# Refining a minibinder against a DUF2203 protein

A threonine on an exposed helix sits at the heart of this site, flanked by charged side chains and close to a patch of hydrophobic ones. It belongs to the target, a DUF2203 domain-containing protein from Myxococcota. All structures and binding effects described here are computed, not measured.

Target sequence: MDDTRVFTLEAVNAMVPRLSEIVGKQLERRSAIESLLTQLGRKLGDVPERLVLDPSDPADVRMLKEDLVVRIEEYQASWKQIEAMGAVLKDPRIGLLDFYGTVDGRLVWLCWKYPEREVAFYHGLEEGYAGRKPIGASLKLRLLN

Starting binder: KKKLKKLKKLYFYIADFLFNNKDIDDDDIEEFIEMIEEAIKDDDDDDDEVKKIVEALKDILYLLSNRDIEEAIEKVKKYLSEYISYLLGIQ

Structure prediction before any mutation:
Amino acid sequence: MDDTRVFTLEAVNAMVPRLSEIVGKQLERRSAIESLLTQLGRKLGDVPERLVLDPSDPADVRMLKEDLVVRIEEYQASWKQIEAMGAVLKDPRIGLLDFYGTVDGRLVWLCWKYPEREVAFYHGLEEGYAGRKPIGASLKLRLLN
Amino acid sequence: KKKLKKLKKLYFYIADFLFNNKDIDDDDIEEFIEMIEEAIKDDDDDDDEVKKIVEALKDILYLLSNRDIEEAIEKVKKYLSEYISYLLGIQ
């Protein structure tokens, strides 16, 4: 049976310190990958679709490719870790994650962006980051009734 | 084909400098501006890939002319996102 993992606000907020740690490192890894891609592109005149070691590669190109392969594998593995925690990765460039939640019995995205200290916003399933609304006192008051 | 490679080589030369050099001065910027202007001055090519890289170079040219180095770096990051997505196979 396939179930959509739906989270309470409290459950996602309990994960935020760990999300911040992992996503912060992911943004650092992405920056390192970007730096290595510019170096590789400068040496080759383009970035190849695959980072395949070629016997004719000069040593510096070989080292860049080997470094990139390792960093890309680490980058992929950590995003898979984030997804296993129940996050939907919306924009890896800025660390934007959504979690399924409910507001007034309706399915919504609980929206978190690195380095926000808590989930403070939500949006409808058909809306993106730009349409996110604050989880304000009025919503919390309704939950107390 | 050969034009595309030259244009991409120039783009990555400037991109590498922007990402990996902390002491960019006006002489560096003026040199990059001249290199881009020379590279694109006769651009009539209808090839979609050539048009794409020429547009990317024009974006960098505009930002460097305004000495907006941080925004130029952000444009390079956007250009690289396509490669990163392609290498990852998902993004």
């Amino acid at each position: 049976m396939d179930d959509t993992r739906v989270f309470t606000l409290e459950a996602v907020n309990a994960m935020v310190p760990r999300l911040s740690e992992i996503v912060g490192k992911q943004l650092e890894r992405r920056s390192a990958i970007e730096s290595l891609l510019t170096q590789l592109g400068r040496k080759l005149g383009d970035v190849p679709e695959r980072l395949v070691l070629d016997p004719s590669d000069p040593a510096d190109v070989r080292m860049l490719k080997e470094d990139l392969v390792v960093r890309i594998e680490e980058y992929q593995a950590s995003w898979k870790q984030i997804e296993a925690m129940g996050a939907v990765l919306k924009d890896p460039r800025i660390g934007l994650l959504d979690f399924y939640g409910t507001v007034d019995g309706r399915l919504v995205w609980l929206c978190w962006k690195y380095p926000e200290r808590e989930v403070a916003f939500y949006h409808g399933l058909e809306e993106g980051y730009a349409g996110r609304k604050p989880i304000g006192a009025s919503l919390k008051l309704r939950l107390l009734n | 084909k050969k034009k595309l490679k030259k244009l991409k080589k120039l783009y990555f030369y400037i991109a590498d400098f922007l990402f990996n050099n902390k002491d960019i001065d006006d002489d560096d910027i003026e040199e990059f501006i001249e290199m881009i202007e020379e590279a694109i001055k006769d651009d009539d090519d209808d090839d979609d890939e050539v048009k794409k890289i020429v547009e990317a170079l024009k974006d960098i040219l505009y930002l460097l002319s305004n000495r907006d180095i941080e925004e130029a770096i952000e444009k390079v990051k956007k250009y690289l996102s396509e490669y990163i997505s392609y290498l990852l196979g998902i993004q």

The binder's helix 1 lies along that threonine, T38, and reaches the target loop around D46. Its helix 4 runs from target R30 and E34 toward L51, I72 and Q76. Each step mutates the baseline, the best design so far. Mutated residues always belong to the binder, and the partners they touch belong to the target.

## Step 1: F12→Y/A15→I/L80→V

In helix 1, F12 rests on G41, D46 and V47, and A15 on T38. In helix 4, L80 meets E34.

The trio is predicted to weaken binding and is dropped. Y12 adds G45, I15 stays on T38, and V80 now reaches T38, but binder L88 loses its backbone hydrogen bond to target Q76. Branched side chains crowding T38 may shift the binder.

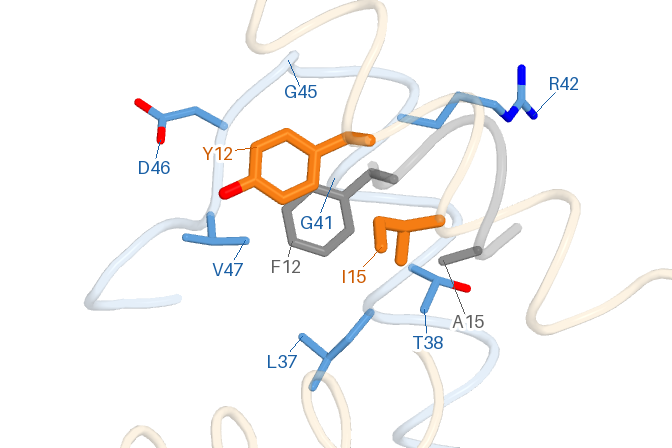
F12→Y/A15→I near target T38, G41, D46 and V47, with old side chains gray, new ones orange and target residues blue. These views use one predicted model apiece and draw its polar contacts as dashes; the text follows the consensus of the predictions, so the two can differ.

## Step 2: A15→D/K77→A

A15 sits against T38, while K77 in helix 4 leans on E34.

Predicted binding weakens sharply, and no reliable complex emerges. Adding an acid and removing a lysine could both be unfavorable so near the negative E34.

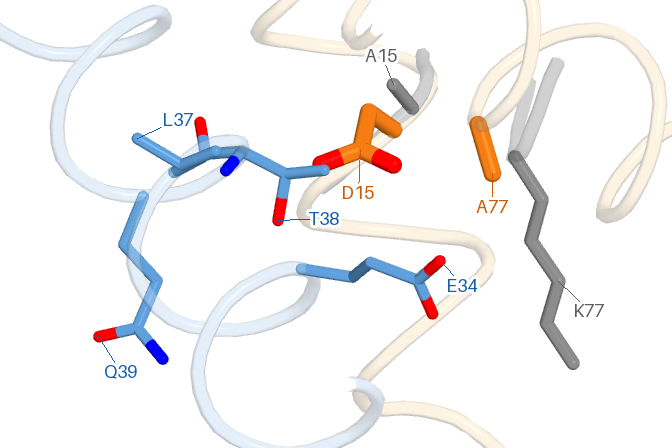
A15→D/K77→A overlaid on the baseline pose, near target E34 and T38.

## Step 3: A15→V/K77→E/Y86→F

The same contacts with T38 and E34 are altered, along with helix 4's Y86, which lies against E49.

This set is also predicted to weaken binding greatly, leaving the placement uncertain. Valine may crowd T38 and glutamate may repel E34, though neither effect can be separated from losing the tyrosine hydroxyl.

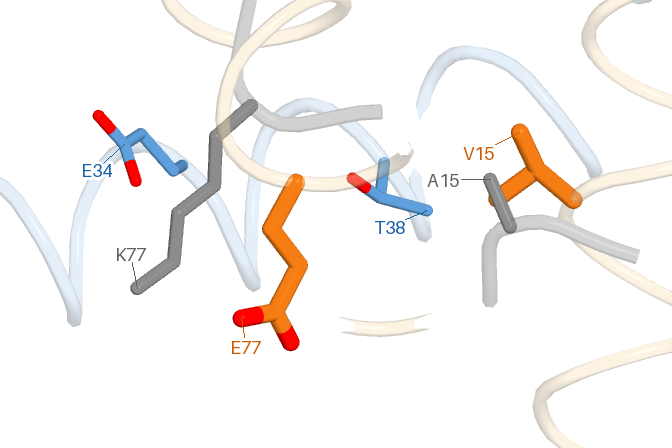
A15→V/K77→E beside target E34 and T38.

## Step 4: F12→M/D16→Q

F12 covers G41, D46 and V47. One turn along, D16 touches T38 and Q39 and forms a salt bridge with R42.

The pair is predicted to weaken binding severely, with no dependable binding mode. Glycine leaves a flat surface that a ring may cover better than flexible methionine, and glutamine lacks aspartate's charge.

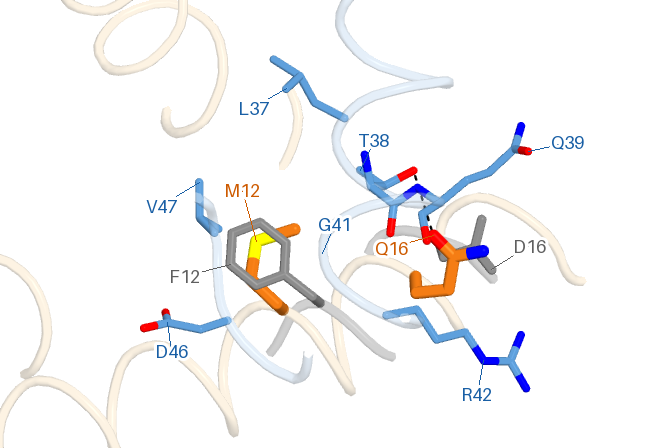
F12→M/D16→Q facing target T38, G41, R42 and V47.

## Step 5: K9→R/F19→H

In helix 1, K9 touches G45 and F19 spreads over E34, S35 and T38.

Much weaker binding is predicted. R9 still meets G45, but H19 only grazes its partners, and binder L87 leaves target L51. A polar ring may sit less well here than a hydrophobic side chain.

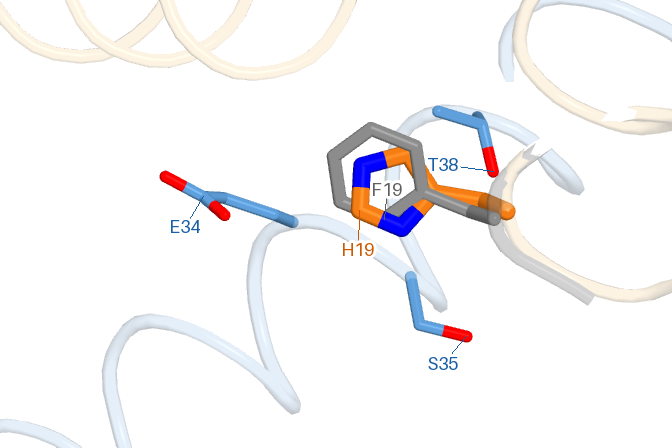
F19→H beside target E34, S35 and T38.

## Step 6: K9→N/F19→Y

Again the mutations fall on K9, against G45, and F19, over E34, S35 and T38.

They are predicted to weaken binding substantially. N9 retains G45 and Y19 gains a hydrogen bond to E34, yet binder A15, K77 and I84 lose contact with target T38, E34 and I33, respectively. A new hydrogen bond may not repay disturbed packing nearby.

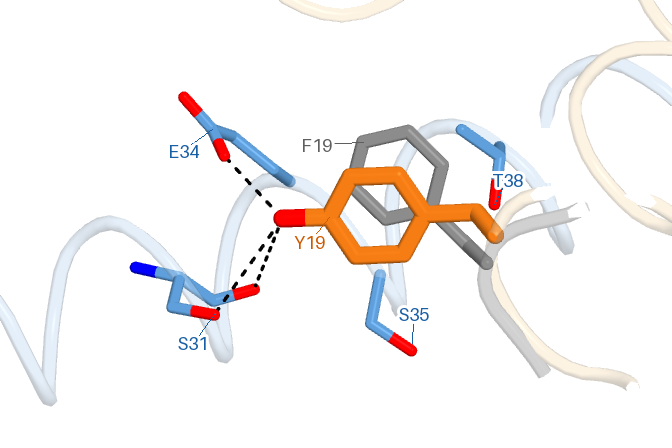
F19→Y near target E34, S35 and T38.

## Step 7: K77→Y/Y86→W

K77 and Y86 each lie against a target glutamate, E34 and E49 respectively.

Predicted binding falls steeply, and the complex cannot be placed with confidence. Either larger ring could be hard to fit. Every K77 replacement so far also removes a positive charge beside E34, a possible common cause.

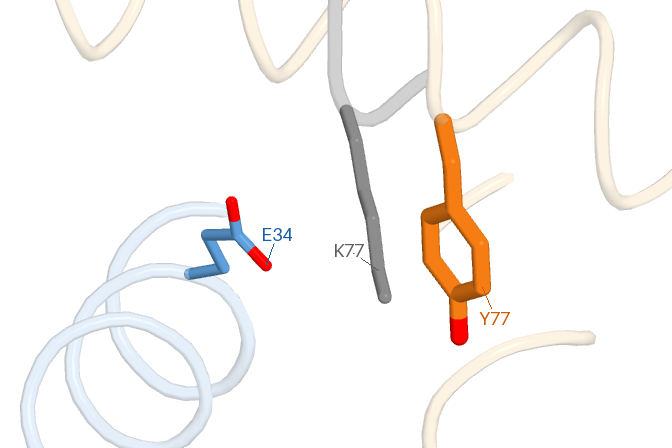
K77→Y next to target E34.

## Step 8: S81→D/I84→M

In helix 4, S81 donates or accepts a hydrogen bond at R30, and I84 nestles against R30, I33 and L37.

These mutations are predicted to strengthen binding and enter the baseline. D81 forms salt bridges with R30 and R93, despite the like charge of nearby E34. M84 keeps isoleucine's partners and adds E34. Charge pairing and more adaptable packing are both plausible contributors.

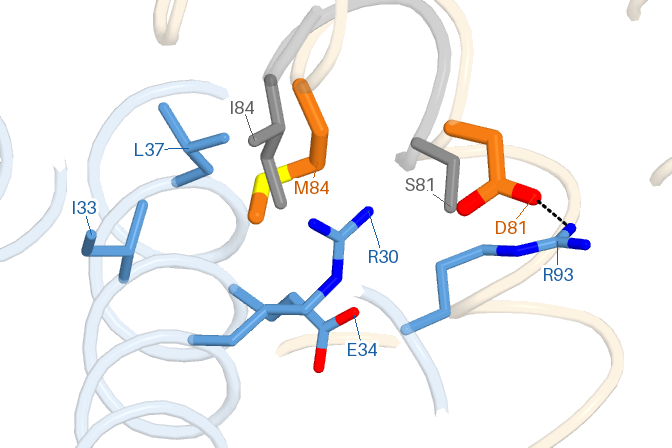
S81→D/I84→M among target R30, I33, E34, L37 and R93.

## Step 9: Y13→L/D16→N/V76→P

Y13 lies along R42, D16 pairs with that arginine's charge, and V76 in helix 4 just brushes T38.

The combination is predicted to weaken binding drastically and gives no trustworthy pose. Both partners of R42 change at once, and proline, lacking a backbone NH, may disrupt helix 4.

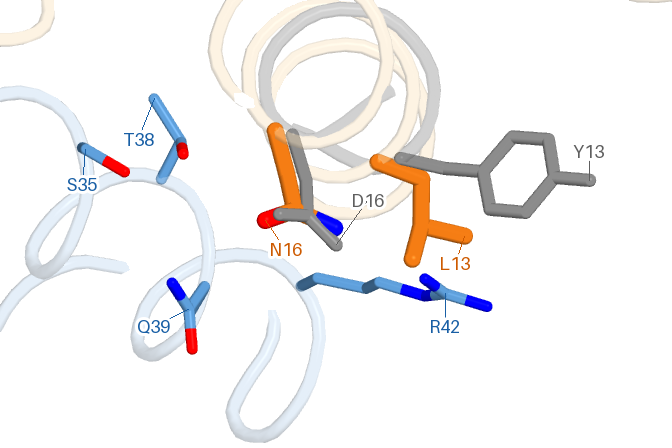
Y13→L/D16→N superimposed on the baseline pose, near target T38, Q39 and R42.

## Step 10: F12→L/L88→M

F12 now touches R42 as well as G41, D46 and V47. L88, ending helix 4, contacts I72 and Y75 and hydrogen-bonds through its backbone to Q76.

A large weakening is predicted, with the binder's position unresolved. Both replacements are hydrophobic, so shape may be the issue, particularly the loss of the flat ring.

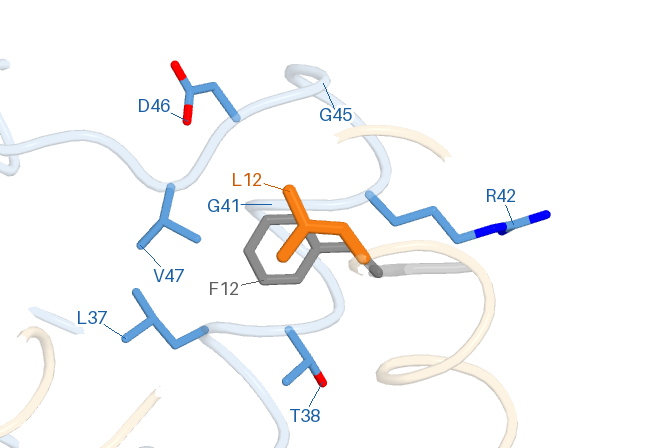
F12→L facing target G41, R42, D46 and V47.

## Step 11: I14→V/N21→E/L87→M

I14 in helix 1 and N21 in the following loop have no lasting target contacts. L87 in helix 4 sits on L37 and L51.

Predicted binding is essentially unchanged, so the baseline stays. V14 and E21 remain off the interface. M87 adds I72, suggesting that this hydrophobic patch accommodates either side chain.

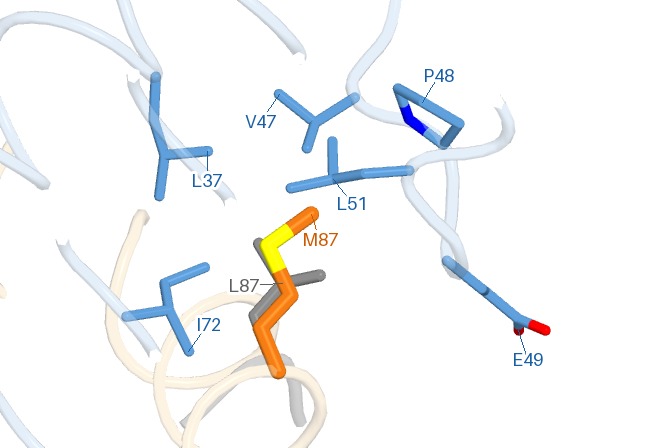
L87→M among target L37, L51 and I72.

## Step 12: A15→Y/Y83→M

A15 touches T38, while Y83 in helix 4 hydrogen-bonds to D46 and rests on V47.

Together they are predicted to weaken binding markedly. M83 keeps V47 but cannot preserve the hydrogen bond. Y15 still meets T38, while binder F19 loses target E34, S35 and T38, as though the added bulk pries that end of helix 1 away.

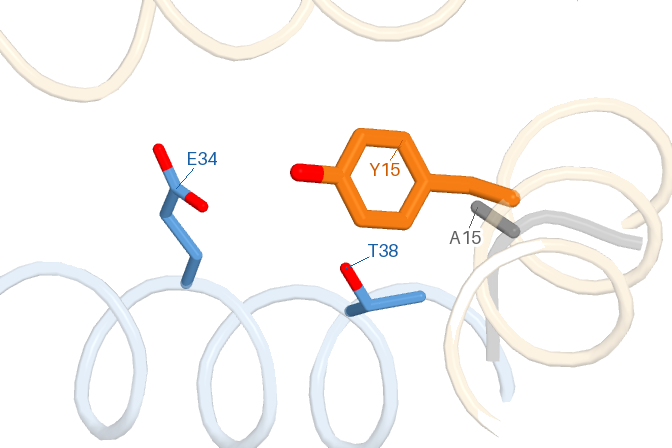
A15→Y beside target E34 and T38.

## Step 13: F17→I/F19→I/L88→T

F17 in helix 1 has no steady partner, F19 covers E34, S35 and T38, and L88 meets I72, Y75 and Q76.

This set is predicted to strengthen binding and becomes the baseline. I17 skims R42, I19 rests on S35, and T88 preserves leucine's contacts. Binder N20 gains hydrogen bonds to target T38 and the S35 backbone. A smaller hydrophobic residue at 19 may let it settle closer, although no mutation is tested alone.

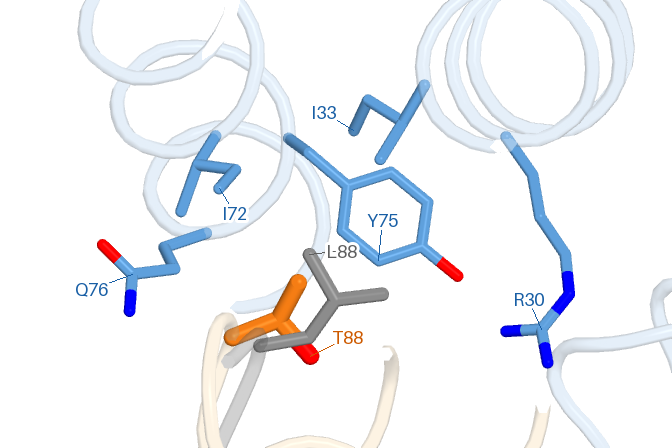
L88→T near target I72, Y75 and Q76.

## Step 14: K5→M/I17→V

In helix 1, K5 lightly touches L44 and G45, and I17 grazes R42.

The pair is predicted to leave binding about the same and is not kept. M5 has no steady contact and V17 still grazes R42, as might be expected of peripheral positions.

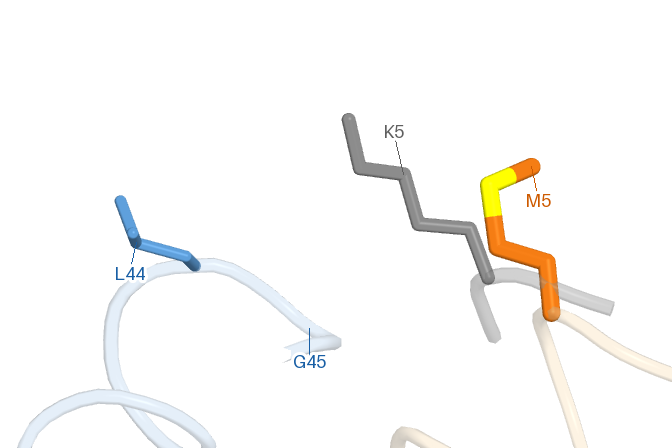
K5→M near target L44 and G45.

## Step 15: D23→Y/I40→L/L87→M

Neither D23, in a loop, nor I40, in helix 2, engages the target. L87 lies on L37 and L51.

No appreciable change in binding is predicted, and the baseline stands. Y23 and L40 find no partners, while M87 again reaches I72 without evident benefit.

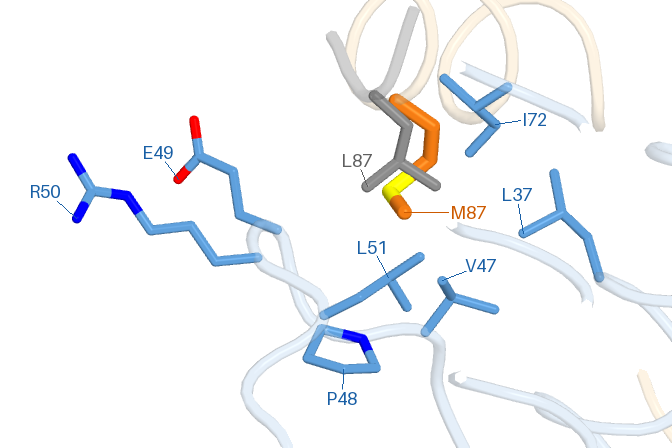
L87→M with target L37, V47, L51 and I72.

## Step 16: E37→K/A39→G/L87→M

Binder E37 and A39, both in helix 2, are off the interface, whereas L87 touches target L37 and L51.

Predicted binding holds level, so these too are set aside. M87 adds I72 as before. The charge reversal and the glycine are probably tolerated because neither meets the target.

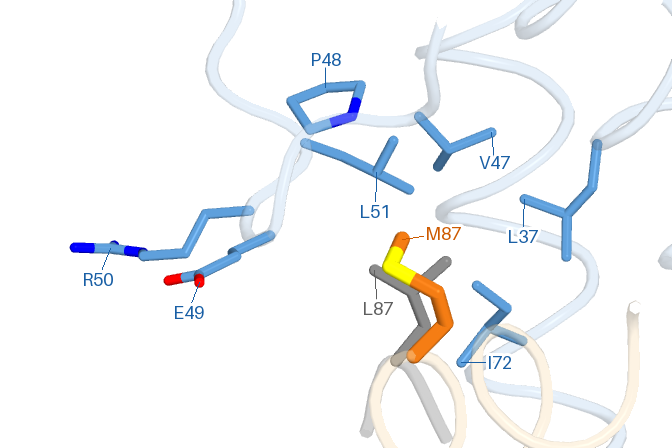
L87→M beside target L37, L51 and I72.

## Step 17: D16→N/N20→T

D16 touches T38 and Q39 and bridges to R42. N20, at the end of helix 1, hydrogen-bonds to S35 and T38.

The mutations are predicted to have little effect on binding, and the baseline remains. The salt bridge disappears and T20 only brushes S35, but N16 takes over hydrogen bonds to T38 and the S35 backbone. This apparent compensation suggests that losing D16's charge need not explain steps 4 and 9.

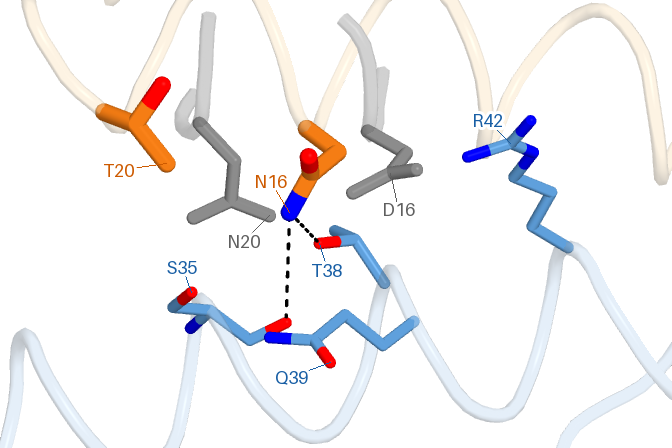
D16→N/N20→T along target S35, T38, Q39 and R42.

## Step 18: L87→Y/T88→S/G89→D

L87 contacts L37 and L51, T88 meets I72, Y75 and Q76, and G89 in the final loop grazes Q76.

Binding is predicted to weaken. Y87 hydrogen-bonds to the backbones of P48 and Q76 and touches E49, L51 and I72, while D89 forms a salt bridge with target K80. However, Y87 and binder M84 both leave target L37, S88 makes only faint contact, and binder I90 loses target Y75 and P92. The polar gains seem not to offset the lost packing.

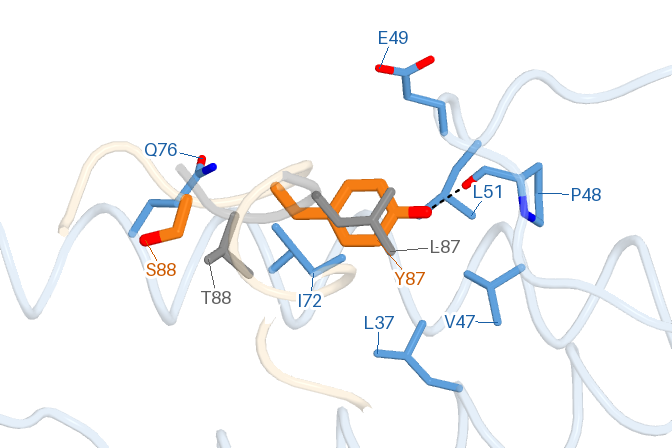
L87→Y/T88→S near target L37, P48, L51, I72 and Q76.

## Step 19: F12→D/V76→Y/L87→T

F12 covers G41, D46 and V47, V76 brushes T38, and L87 sits on L37 and L51.

The trio is predicted to weaken binding profoundly, with no credible pose. Aspartate could repel D46, tyrosine could crowd T38, and threonine may be too short and polar for the leucine patch.

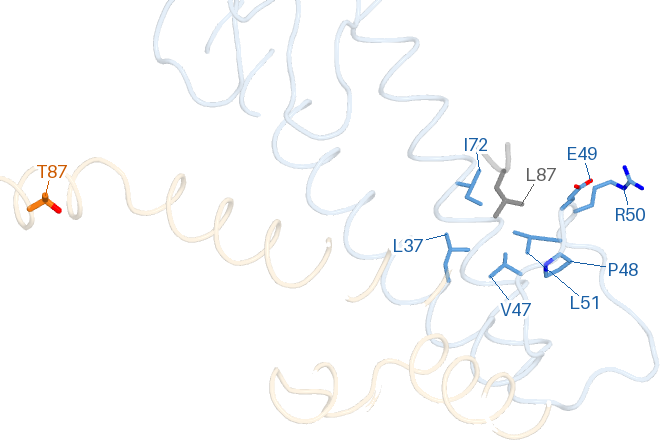
L87→T laid over the baseline pose, near target L37, L51 and I72.

## The resulting design

The best design comes from step 13 and carries F17→I/F19→I/S81→D/I84→M/L88→T. It is predicted to bind far more strongly than the start, with a confidently modelled interface.

Final binder: KKKLKKLKKLYFYIADILINNKDIDDDDIEEFIEMIEEAIKDDDDDDDEVKKIVEALKDILYLLSNRDIEEAIEKVKKYLDEYMSYLTGIQ

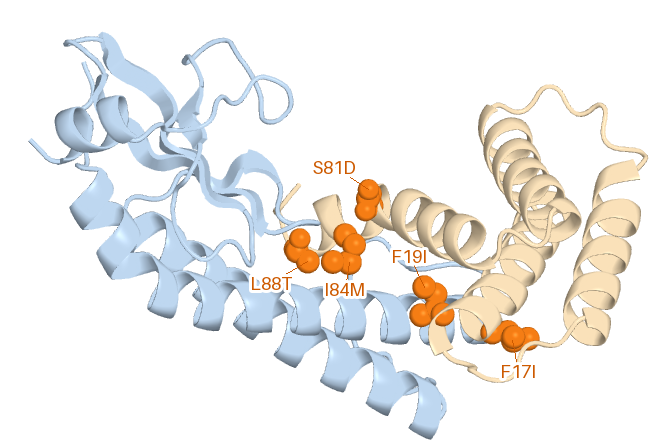
The final complex, with the target pale blue, the binder pale orange and mutated side chains as orange spheres.

## What this target wants

Because mutations come in groups, preferences at single positions remain inferences. On binder helix 1, the predictions favor phenylalanine at 12 over target G41 and V47, a small alanine at 15 against T38, and isoleucine at 19 beside S35. Positions 16 and 20 should offer hydrogen bonds to target S35 and T38, while the salt bridge to R42 appears replaceable.

On helix 4, they favor lysine at 77 beside target E34, aspartate at 81 between R30 and R93, and tyrosine at 83 to hydrogen-bond with D46. Methionine at 84 and leucine or methionine at 87 cover the hydrophobic surface around target L37. Threonine at 88 suits I72 and Y75, and binder I90 extends the contact to target W79 and P92.

The predictions argue against enlarging binder position 15, replacing F12 or K77, placing polar rings at 19, and trading hydrophobic packing near 87 and 88 for polar contacts.